Researcher: The target is a DUF2147 domain-containing protein from Bacteroidota, and the binder is an antibody Fv.

Target sequence: MKYILLIALTFLFATQTRSHAKTLHTGSHVFTIQWISFNKASPGSVSIKSLGEDEYSIEGGQTDPATKEYVTIKGTFLDKGYTLKFNGRILSKINTINGGRPCERTGLSIFKATGTRKYWRLQQMLNCDGETTDYIDIFF

Starting design: VH: QVQLVQSGAELKKPGASVKLSCKASGYDFDDDRISWVKQATGQGLEWIGEIHLVEDKTYYNEKFKGRATLTADKSTSTAYMELRSLRSEDSAVYFCARWDPDDNKEIWGTGTTVTVSS VL: DIQMTQSPSSLSASVGDRVTITCKASDHIKGMLAWYQQKPGQAPRLLISGAYNLQTGVPSRFSGSGTGKDYTLTISSLQPEDFATYYCQQFFKNRRTFGGGTKVEIK

The two are predicted to dock like this:
Amino acid sequence: MKYILLIALTFLFATQTRSHAKTLHTGSHVFTIQWISFNKASPGSVSIKSLGEDEYSIEGGQTDPATKEYVTIKGTFLDKGYTLKFNGRILSKINTINGGRPCERTGLSIFKATGTRKYWRLQQMLNCDGETTDYIDIFF
Amino acid sequence: QVQLVQSGAELKKPGASVKLSCKASGYDFDDDRISWVKQATGQGLEWIGEIHLVEDKTYYNEKFKGRATLTADKSTSTAYMELRSLRSEDSAVYFCARWDPDDNKEIWGTGTTVTVSS
Amino acid sequence: DIQMTQSPSSLSASVGDRVTITCKASDHIKGMLAWYQQKPGQAPRLLISGAYNLQTGVPSRFSGSGTGKDYTLTISSLQPEDFATYYCQQFFKNRRTFGGGTKVEIK
Repeated sequence: MKYILLIALTFLFATQTRSHAKTLHTGSHVFTIQWISFNKASPGSVSIKSLGEDEYSIEGGQTDPATKEYVTIKGTFLDKGYTLKFNGRILSKINTINGGRPCERTGLSIFKATGTRKYWRLQQMLNCDGETTDYIDIFF
Repeated sequence: QVQLVQSGAELKKPGASVKLSCKASGYDFDDDRISWVKQATGQGLEWIGEIHLVEDKTYYNEKFKGRATLTADKSTSTAYMELRSLRSEDSAVYFCARWDPDDNKEIWGTGTTVTVSS
Repeated sequence: DIQMTQSPSSLSASVGDRVTITCKASDHIKGMLAWYQQKPGQAPRLLISGAYNLQTGVPSRFSGSGTGKDYTLTISSLQPEDFATYYCQQFFKNRRTFGGGTKVEIK
């Protein structure tokens, strides 16, 4: 009886999945920076296209139509499941942050999915002002 | 369950140092931000500082800069706060707290009481 | 650092009263404001984050409002379990500042 329950629990545990970025879908994905998403007014989007193997292109952004604040992304990434190894340009402009000037992140960046979250989060979080943290997310 | 488990109460003499620990469990510590908050008996909440593990950066309230040091050990999922040159006004409960990036929630430890007396 | 001026420092009210607590920031904080409830001997409990976002399990009689520098916590109909001290906290950029607290006492 206990052995059968342990096997059943082991089988149930083995079929229990955490939310993982194991299967990447091409096409439209939600893309956000928290400074716009925090008000939930205008979710952004990116287009993801396969370039073969584990490589993809990505392009898109989020804009708040009322404030004109924005974030954009354009480049390529390698899909490593929980990690996306991105190379390209990420640009954001948020009023009252970095003096309202654009903040550019160009080159190599990492997006990481953790826990049960349904997105990969940019790991180069510090804004150009050296004092603000940006959460820039690509949703599954 | 997601938890922050803090070290036990401390009794110290003036001029000594104390190092408090805050062990995280039930989530991925490596992407975390851990704040430390002081509350003396009958007083309000006072932010001491915060360690950001992704960027490996620390931020301090100017009042505590030079006396407080925040560190973390990712291999044990433990954050630390060391407070040096203790004085009687450092007697307080010290909380650690984490920010939940999905919901802007914080999870608070139970607090560690530090008593500084002659 | 951004200063948070919270008022009143204390108040007495009856069950069923509407209670309003305010926080004023010394600079714009872009809605990065949290409201906490703390009862004696306990860690603070997050009620509202992002100025408006009621946390799971928090009664709907709690609400937040405000923009720019001026923020308000409202309890629409005070209940006996709402006896506590309330704090605002700004968390704009990588520094945090608490307000001085408001002790709410039931008459």

How does it sit?

Modeller: All structures and binding changes here come from computation, not experiment. Numbering runs sequentially along each chain. Heavy-chain loops cover the target's Thr114, Arg117, Met125 and Tyr135. Light-chain loops meet its helical Trp35 and Phe38, and its Glu131 loop.

Researcher: The first trial has heavy-chain histidine in place of Arg33, asparagine in place of Tyr59 and tyrosine in place of Asp100, plus light-chain aspartate in place of Gly31. What happens?

Modeller: It ranks lower than the start, which remains the incumbent. His33 loses arginine's hydrogen bond to target Tyr135, and Tyr100 replaces a salt bridge to target Arg117 with simple packing. Either loss could matter, but neither is isolated.

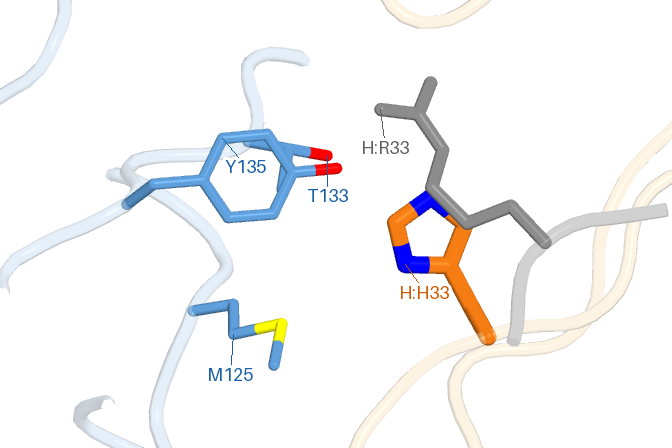
Heavy-chain histidine in place of Arg33 near target Met125, Thr133 and Tyr135, with the old side chain gray, the new orange and the target blue. Here and below, any dashes link polar atoms that lie close in one sampled model; a bond that most other predictions lack is treated as absent in the text.

Researcher: What about light-chain arginine in place of Lys30?

Modeller: That is predicted to boost binding, and becomes the incumbent. Arginine gives up packing against target Ile94, keeps the Glu69 salt bridge, and adds hydrogen bonds to Thr96 and the Trp35 backbone. Its broad guanidinium group probably serves several partners better than lysine's amine can.

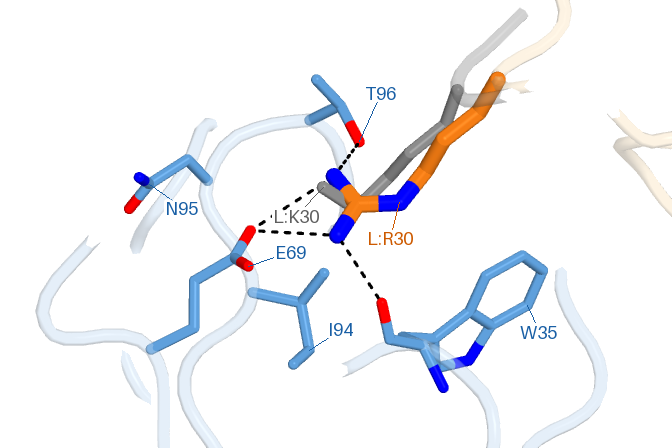
Light-chain arginine in place of Lys30, by target Trp35, Glu69 and Thr96.

Researcher: And heavy-chain glutamate in place of His52, glutamine in place of Asn104 and threonine in place of Lys105, with light-chain serine in place of Lys93?

Modeller: This ranks higher, so all four carry forward. The longer Gln104 reaches target Phe38, Glu52 grazes Met125, and Thr105 stays clear. Heavy-chain Arg33 now hydrogen-bonds to target Thr133. Ser93 surrenders salt bridges to target Asp129 and Glu131, so those appear dispensable here, though no single mutation can take the credit.

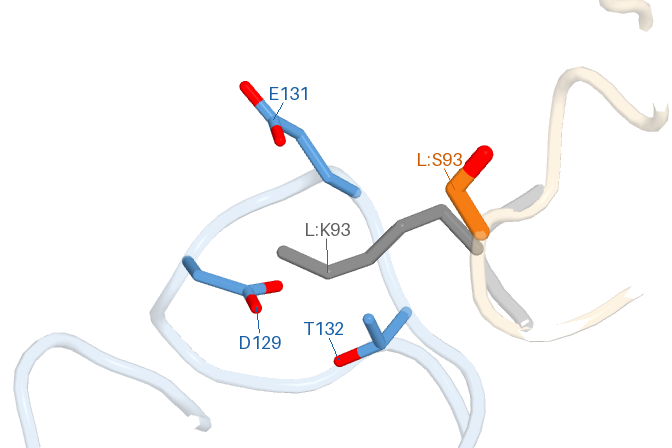
Light-chain serine in place of Lys93, by target Asp129, Glu131 and Thr132.

Researcher: Light-chain tyrosine in place of Phe92?

Modeller: The predicted effect is negative, and Phe92 stays. Tyrosine still lies against target Trp35 and Ile97 and gains hydrogen bonds to Thr96, but loses Thr132. Light-chain His28 also leaves target Thr96, and heavy-chain Lys57 leaves Leu126. Accommodating the hydroxyl may cost more packing than its bonds repay.

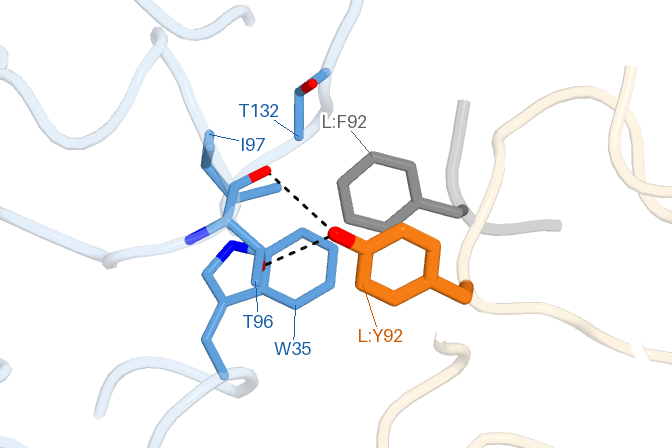
Light-chain tyrosine in place of Phe92, among target Trp35, Thr96, Ile97 and Thr132.

Researcher: Heavy-chain threonine in place of Asp28?

Modeller: It ranks about level, leaving the incumbent unchanged. Hydrogen bonds to target Thr114 and the Gly115 backbone disappear, while heavy-chain Asp30 settles against Thr114, perhaps compensating.

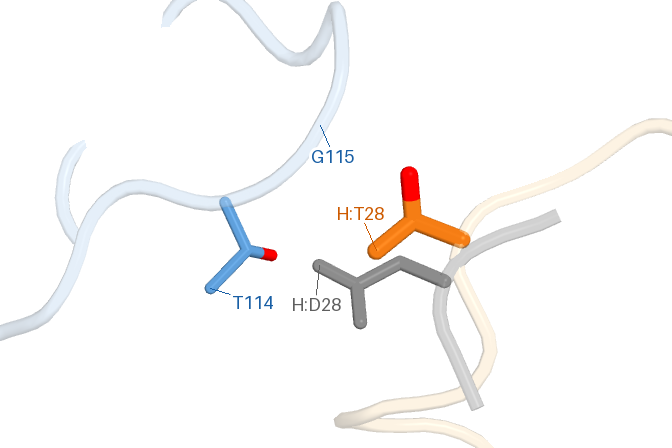
Heavy-chain threonine in place of Asp28, near target Thr114 and Gly115.

Researcher: How about heavy-chain glutamate in place of Asp30, isoleucine in place of Val54 and asparagine in place of Gln104, with light-chain proline in place of Ser93?

Modeller: That ranks far worse and is dropped. With no reliable docked structure, only the old contacts offer clues. Isoleucine might crowd Val54's seat against target Gln123 and Met125, asparagine might fall short of Phe38, and proline could distort its loop.

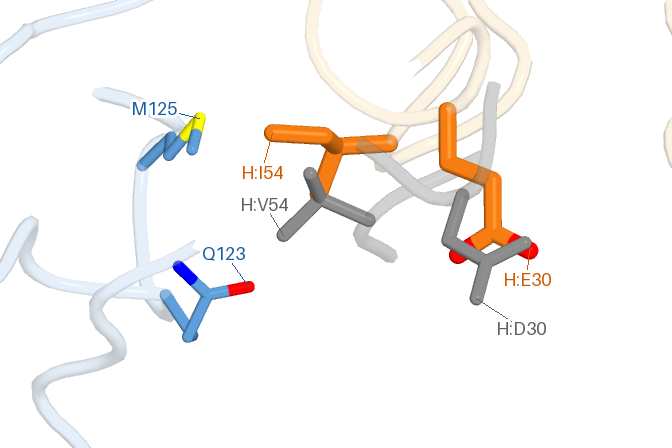
Heavy-chain isoleucine in place of Val54 and glutamate in place of Asp30, with target Gln123 and Met125.

Researcher: Heavy-chain glutamate in place of Asp31?

Modeller: Predicted binding is essentially unchanged, so Asp31 stays. Both acids form a salt bridge with target Arg117, while a hydrogen bond to Thr114 becomes packing. Either length seems acceptable.

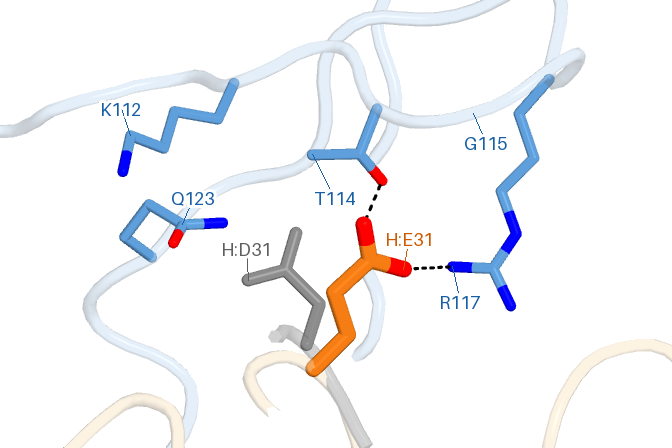
Heavy-chain glutamate in place of Asp31, near target Thr114 and Arg117.

Researcher: Heavy-chain leucine in place of Arg33?

Modeller: This is a much poorer predicted binder, and the incumbent holds. Arginine hydrogen-bonds to target Thr133, which leucine's shorter, nonpolar side chain cannot do. That may be why the variant has no dependable placement.

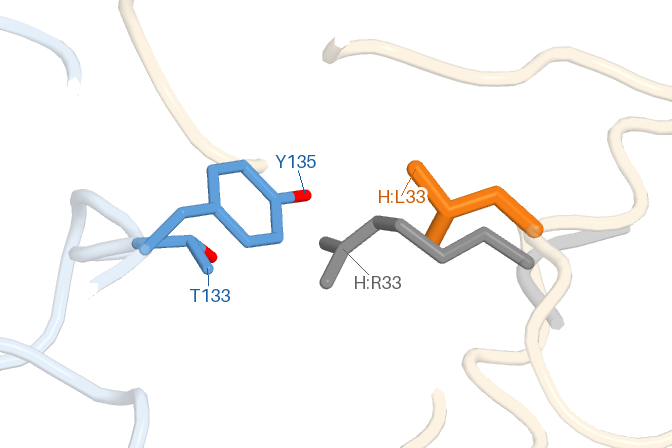
Heavy-chain leucine in place of Arg33, laid onto the earlier pose beside target Thr133 and Tyr135.

Researcher: And phenylalanine in place of that same Arg33?

Modeller: It also ranks far lower, so arginine stays. The docking is again uncertain. An aromatic ring supplies bulk but neither charge nor a donor for target Thr133, suggesting that filling space is not enough.

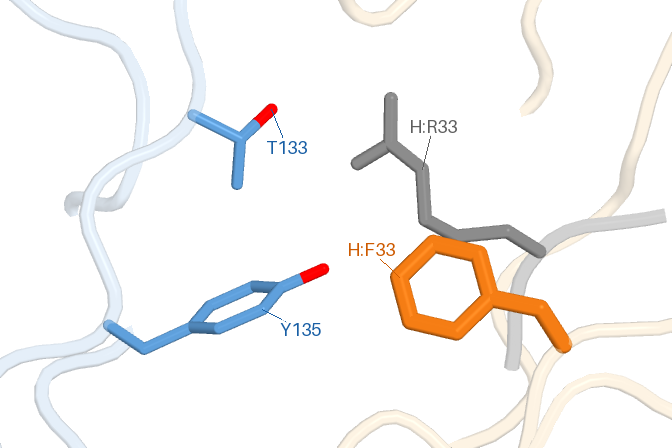
Heavy-chain phenylalanine in place of Arg33, with target Thr133 and Tyr135.

Researcher: Light-chain leucine in place of Arg30?

Modeller: That is predicted to diminish binding sharply and is rejected. In the incumbent, arginine pairs with target Glu69 and hydrogen-bonds to the backbones of Trp35 and Asn95. Leucine can do neither, and no convincing complex emerges. Since lysine also reaches Glu69, a long, positive side chain looks important.

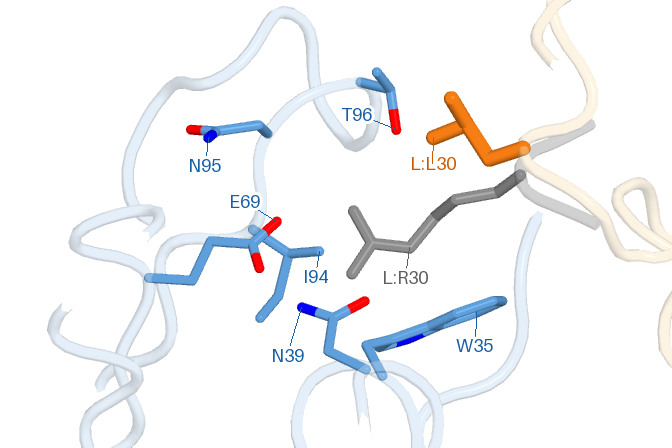
Light-chain leucine in place of Arg30, laid onto the earlier pose near target Trp35, Glu69 and Asn95.

Researcher: What of heavy-chain phenylalanine in place of Asp28 and aspartate in place of Glu55, with light-chain tyrosine in place of Phe92 and glycine in place of Ser93?

Modeller: The set ranks much worse and is discarded, its binding mode unresolved. Glu55 hydrogen-bonds to the backbones of target Met125 and Leu126, which a shorter acid might miss. Tyr92 already ranks lower alone, but the blame here cannot be apportioned.

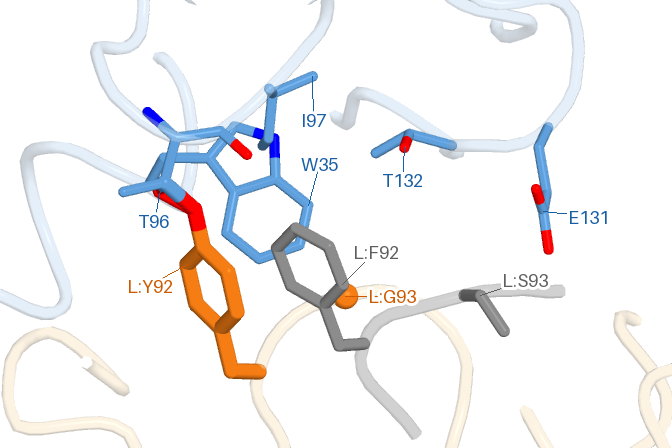
Light-chain tyrosine in place of Phe92 and glycine in place of Ser93, near target Trp35, Ile97 and Glu131.

Researcher: Heavy-chain threonine in place of Asp28 and glutamate in place of Asp30, with light-chain glutamine in place of Met32 and serine in place of Tyr52?

Modeller: The predicted effect is positive, making this the incumbent. Thr28 lets go of target Thr114 and Gly115, while the longer Glu30 takes over, resting against Thr114 and hydrogen-bonding to the Gly115 backbone. Gln32 retains methionine's contact with target Trp35 and Phe38, and Ser52, like the tyrosine, has no lasting contact. Thr28 alone is neutral, so the gain probably involves its companions.

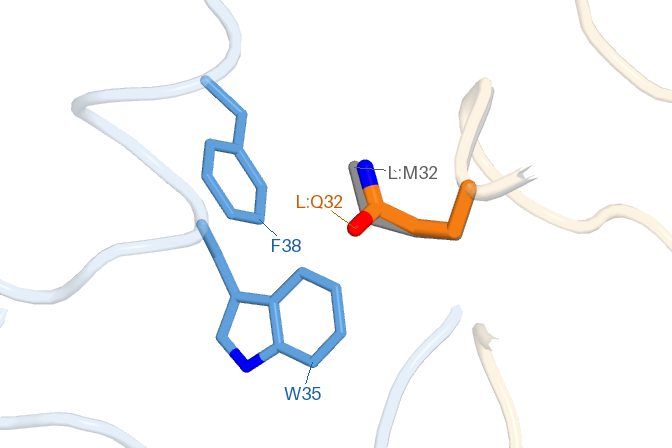
Light-chain glutamine in place of Met32, against target Trp35 and Phe38.

Researcher: Within the heavy chain, glutamate in place of Asp31, aspartate in place of Arg33, tyrosine in place of Glu52 and asparagine in place of Asp102?

Modeller: It ranks far below the incumbent and is set aside, without a trustworthy structure. Asp102 forms salt bridges with target Arg117 and Arg121 and a hydrogen bond to Tyr119. Neutral asparagine would ease repulsion from target Asp137 but forfeit the bridges. Losing Arg33 could also explain the drop.

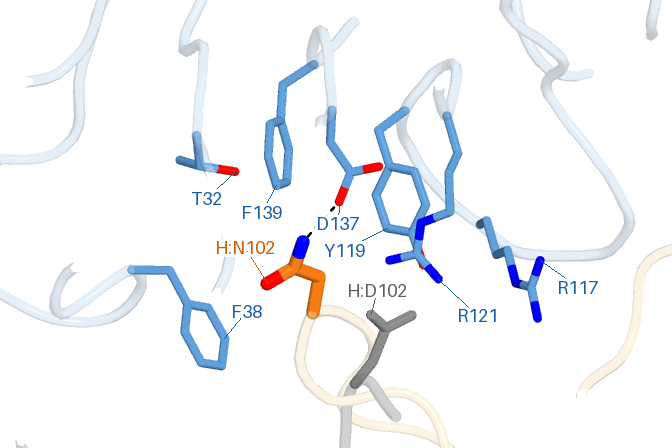
Heavy-chain asparagine in place of Asp102, near target Arg117, Tyr119, Arg121 and Asp137.

Researcher: Heavy-chain phenylalanine in place of Arg33 and asparagine in place of Gln104, with light-chain glycine in place of Gln32 and proline in place of Ser93?

Modeller: Predicted binding diminishes greatly, so none is kept. The placement is unclear, but Phe33 alone already causes a large fall, and shortening Gln104 and Gln32 could strip contact from target Phe38.

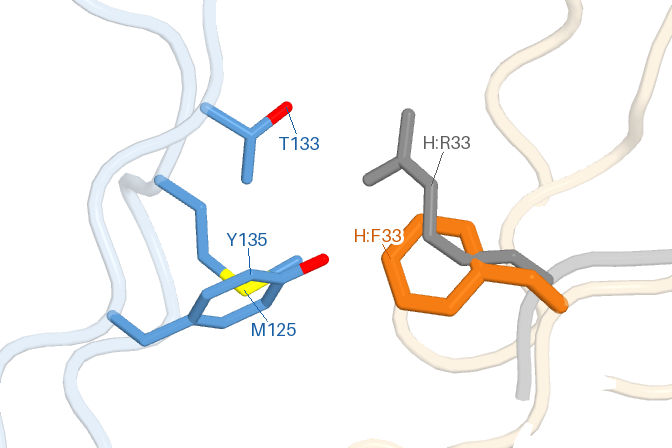
Heavy-chain phenylalanine in place of Arg33, laid onto the earlier pose by target Met125, Thr133 and Tyr135.

Researcher: Light-chain serine in place of Asn94?

Modeller: That makes a far poorer predicted binder, and Asn94 stays. Asparagine hydrogen-bonds to target Thr133 and the Glu131 backbone, lies against Thr132, and pairs backbone to backbone with Glu131. Serine is probably too short to sustain this network, and its docking is indeterminate.

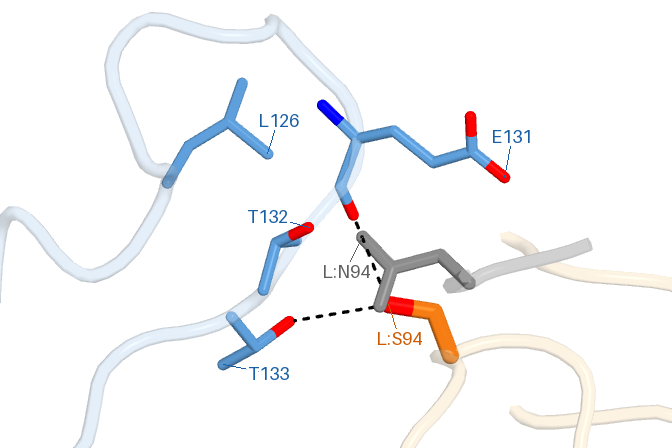
Light-chain serine in place of Asn94, with target Glu131, Thr132 and Thr133.

Researcher: Which design is best overall?

Modeller: The twelfth trial's, which ranks far higher than the start and has a confidently predicted interface. It carries heavy-chain Thr28, Glu30, Glu52, Gln104 and Thr105, and light-chain Arg30, Gln32, Ser52 and Ser93.

Final design: VH: QVQLVQSGAELKKPGASVKLSCKASGYTFEDDRISWVKQATGQGLEWIGEIELVEDKTYYNEKFKGRATLTADKSTSTAYMELRSLRSEDSAVYFCARWDPDDQTEIWGTGTTVTVSS VL: DIQMTQSPSSLSASVGDRVTITCKASDHIRGQLAWYQQKPGQAPRLLISGASNLQTGVPSRFSGSGTGKDYTLTISSLQPEDFATYYCQQFFSNRRTFGGGTKVEIK

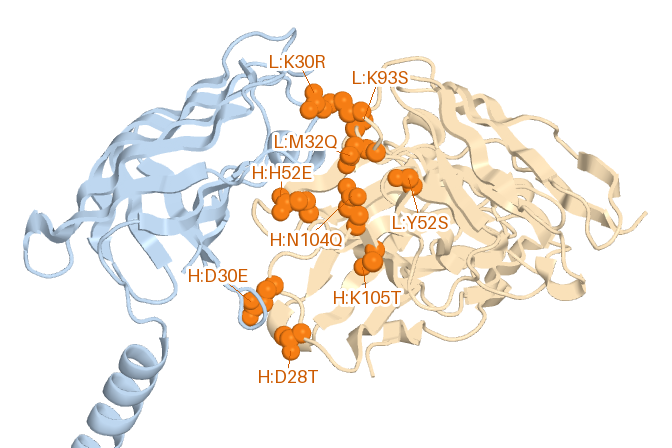
The final complex, with the target pale blue, the binder pale orange and changed side chains as orange spheres.

Researcher: What does this target want from a binder?

Modeller: The predictions favor well-placed polar anchors: heavy-chain Arg33 for target Thr133, light-chain Arg30 for Glu69 and nearby backbone, and light-chain Asn94 for the Glu131 to Thr133 stretch. Light-chain Phe92 suits target Trp35 and Ile97. Contacts also support heavy-chain Asp102 facing the target's arginines, Glu55 along its Met125 backbone and Gln104 against Phe38, though these change only in groups. Heavy-chain positions 28 and 31 tolerate the modest swaps tried. The predictions argue against hydrophobic replacements for either anchoring arginine, shortening Asn94, or adding a hydroxyl to Phe92.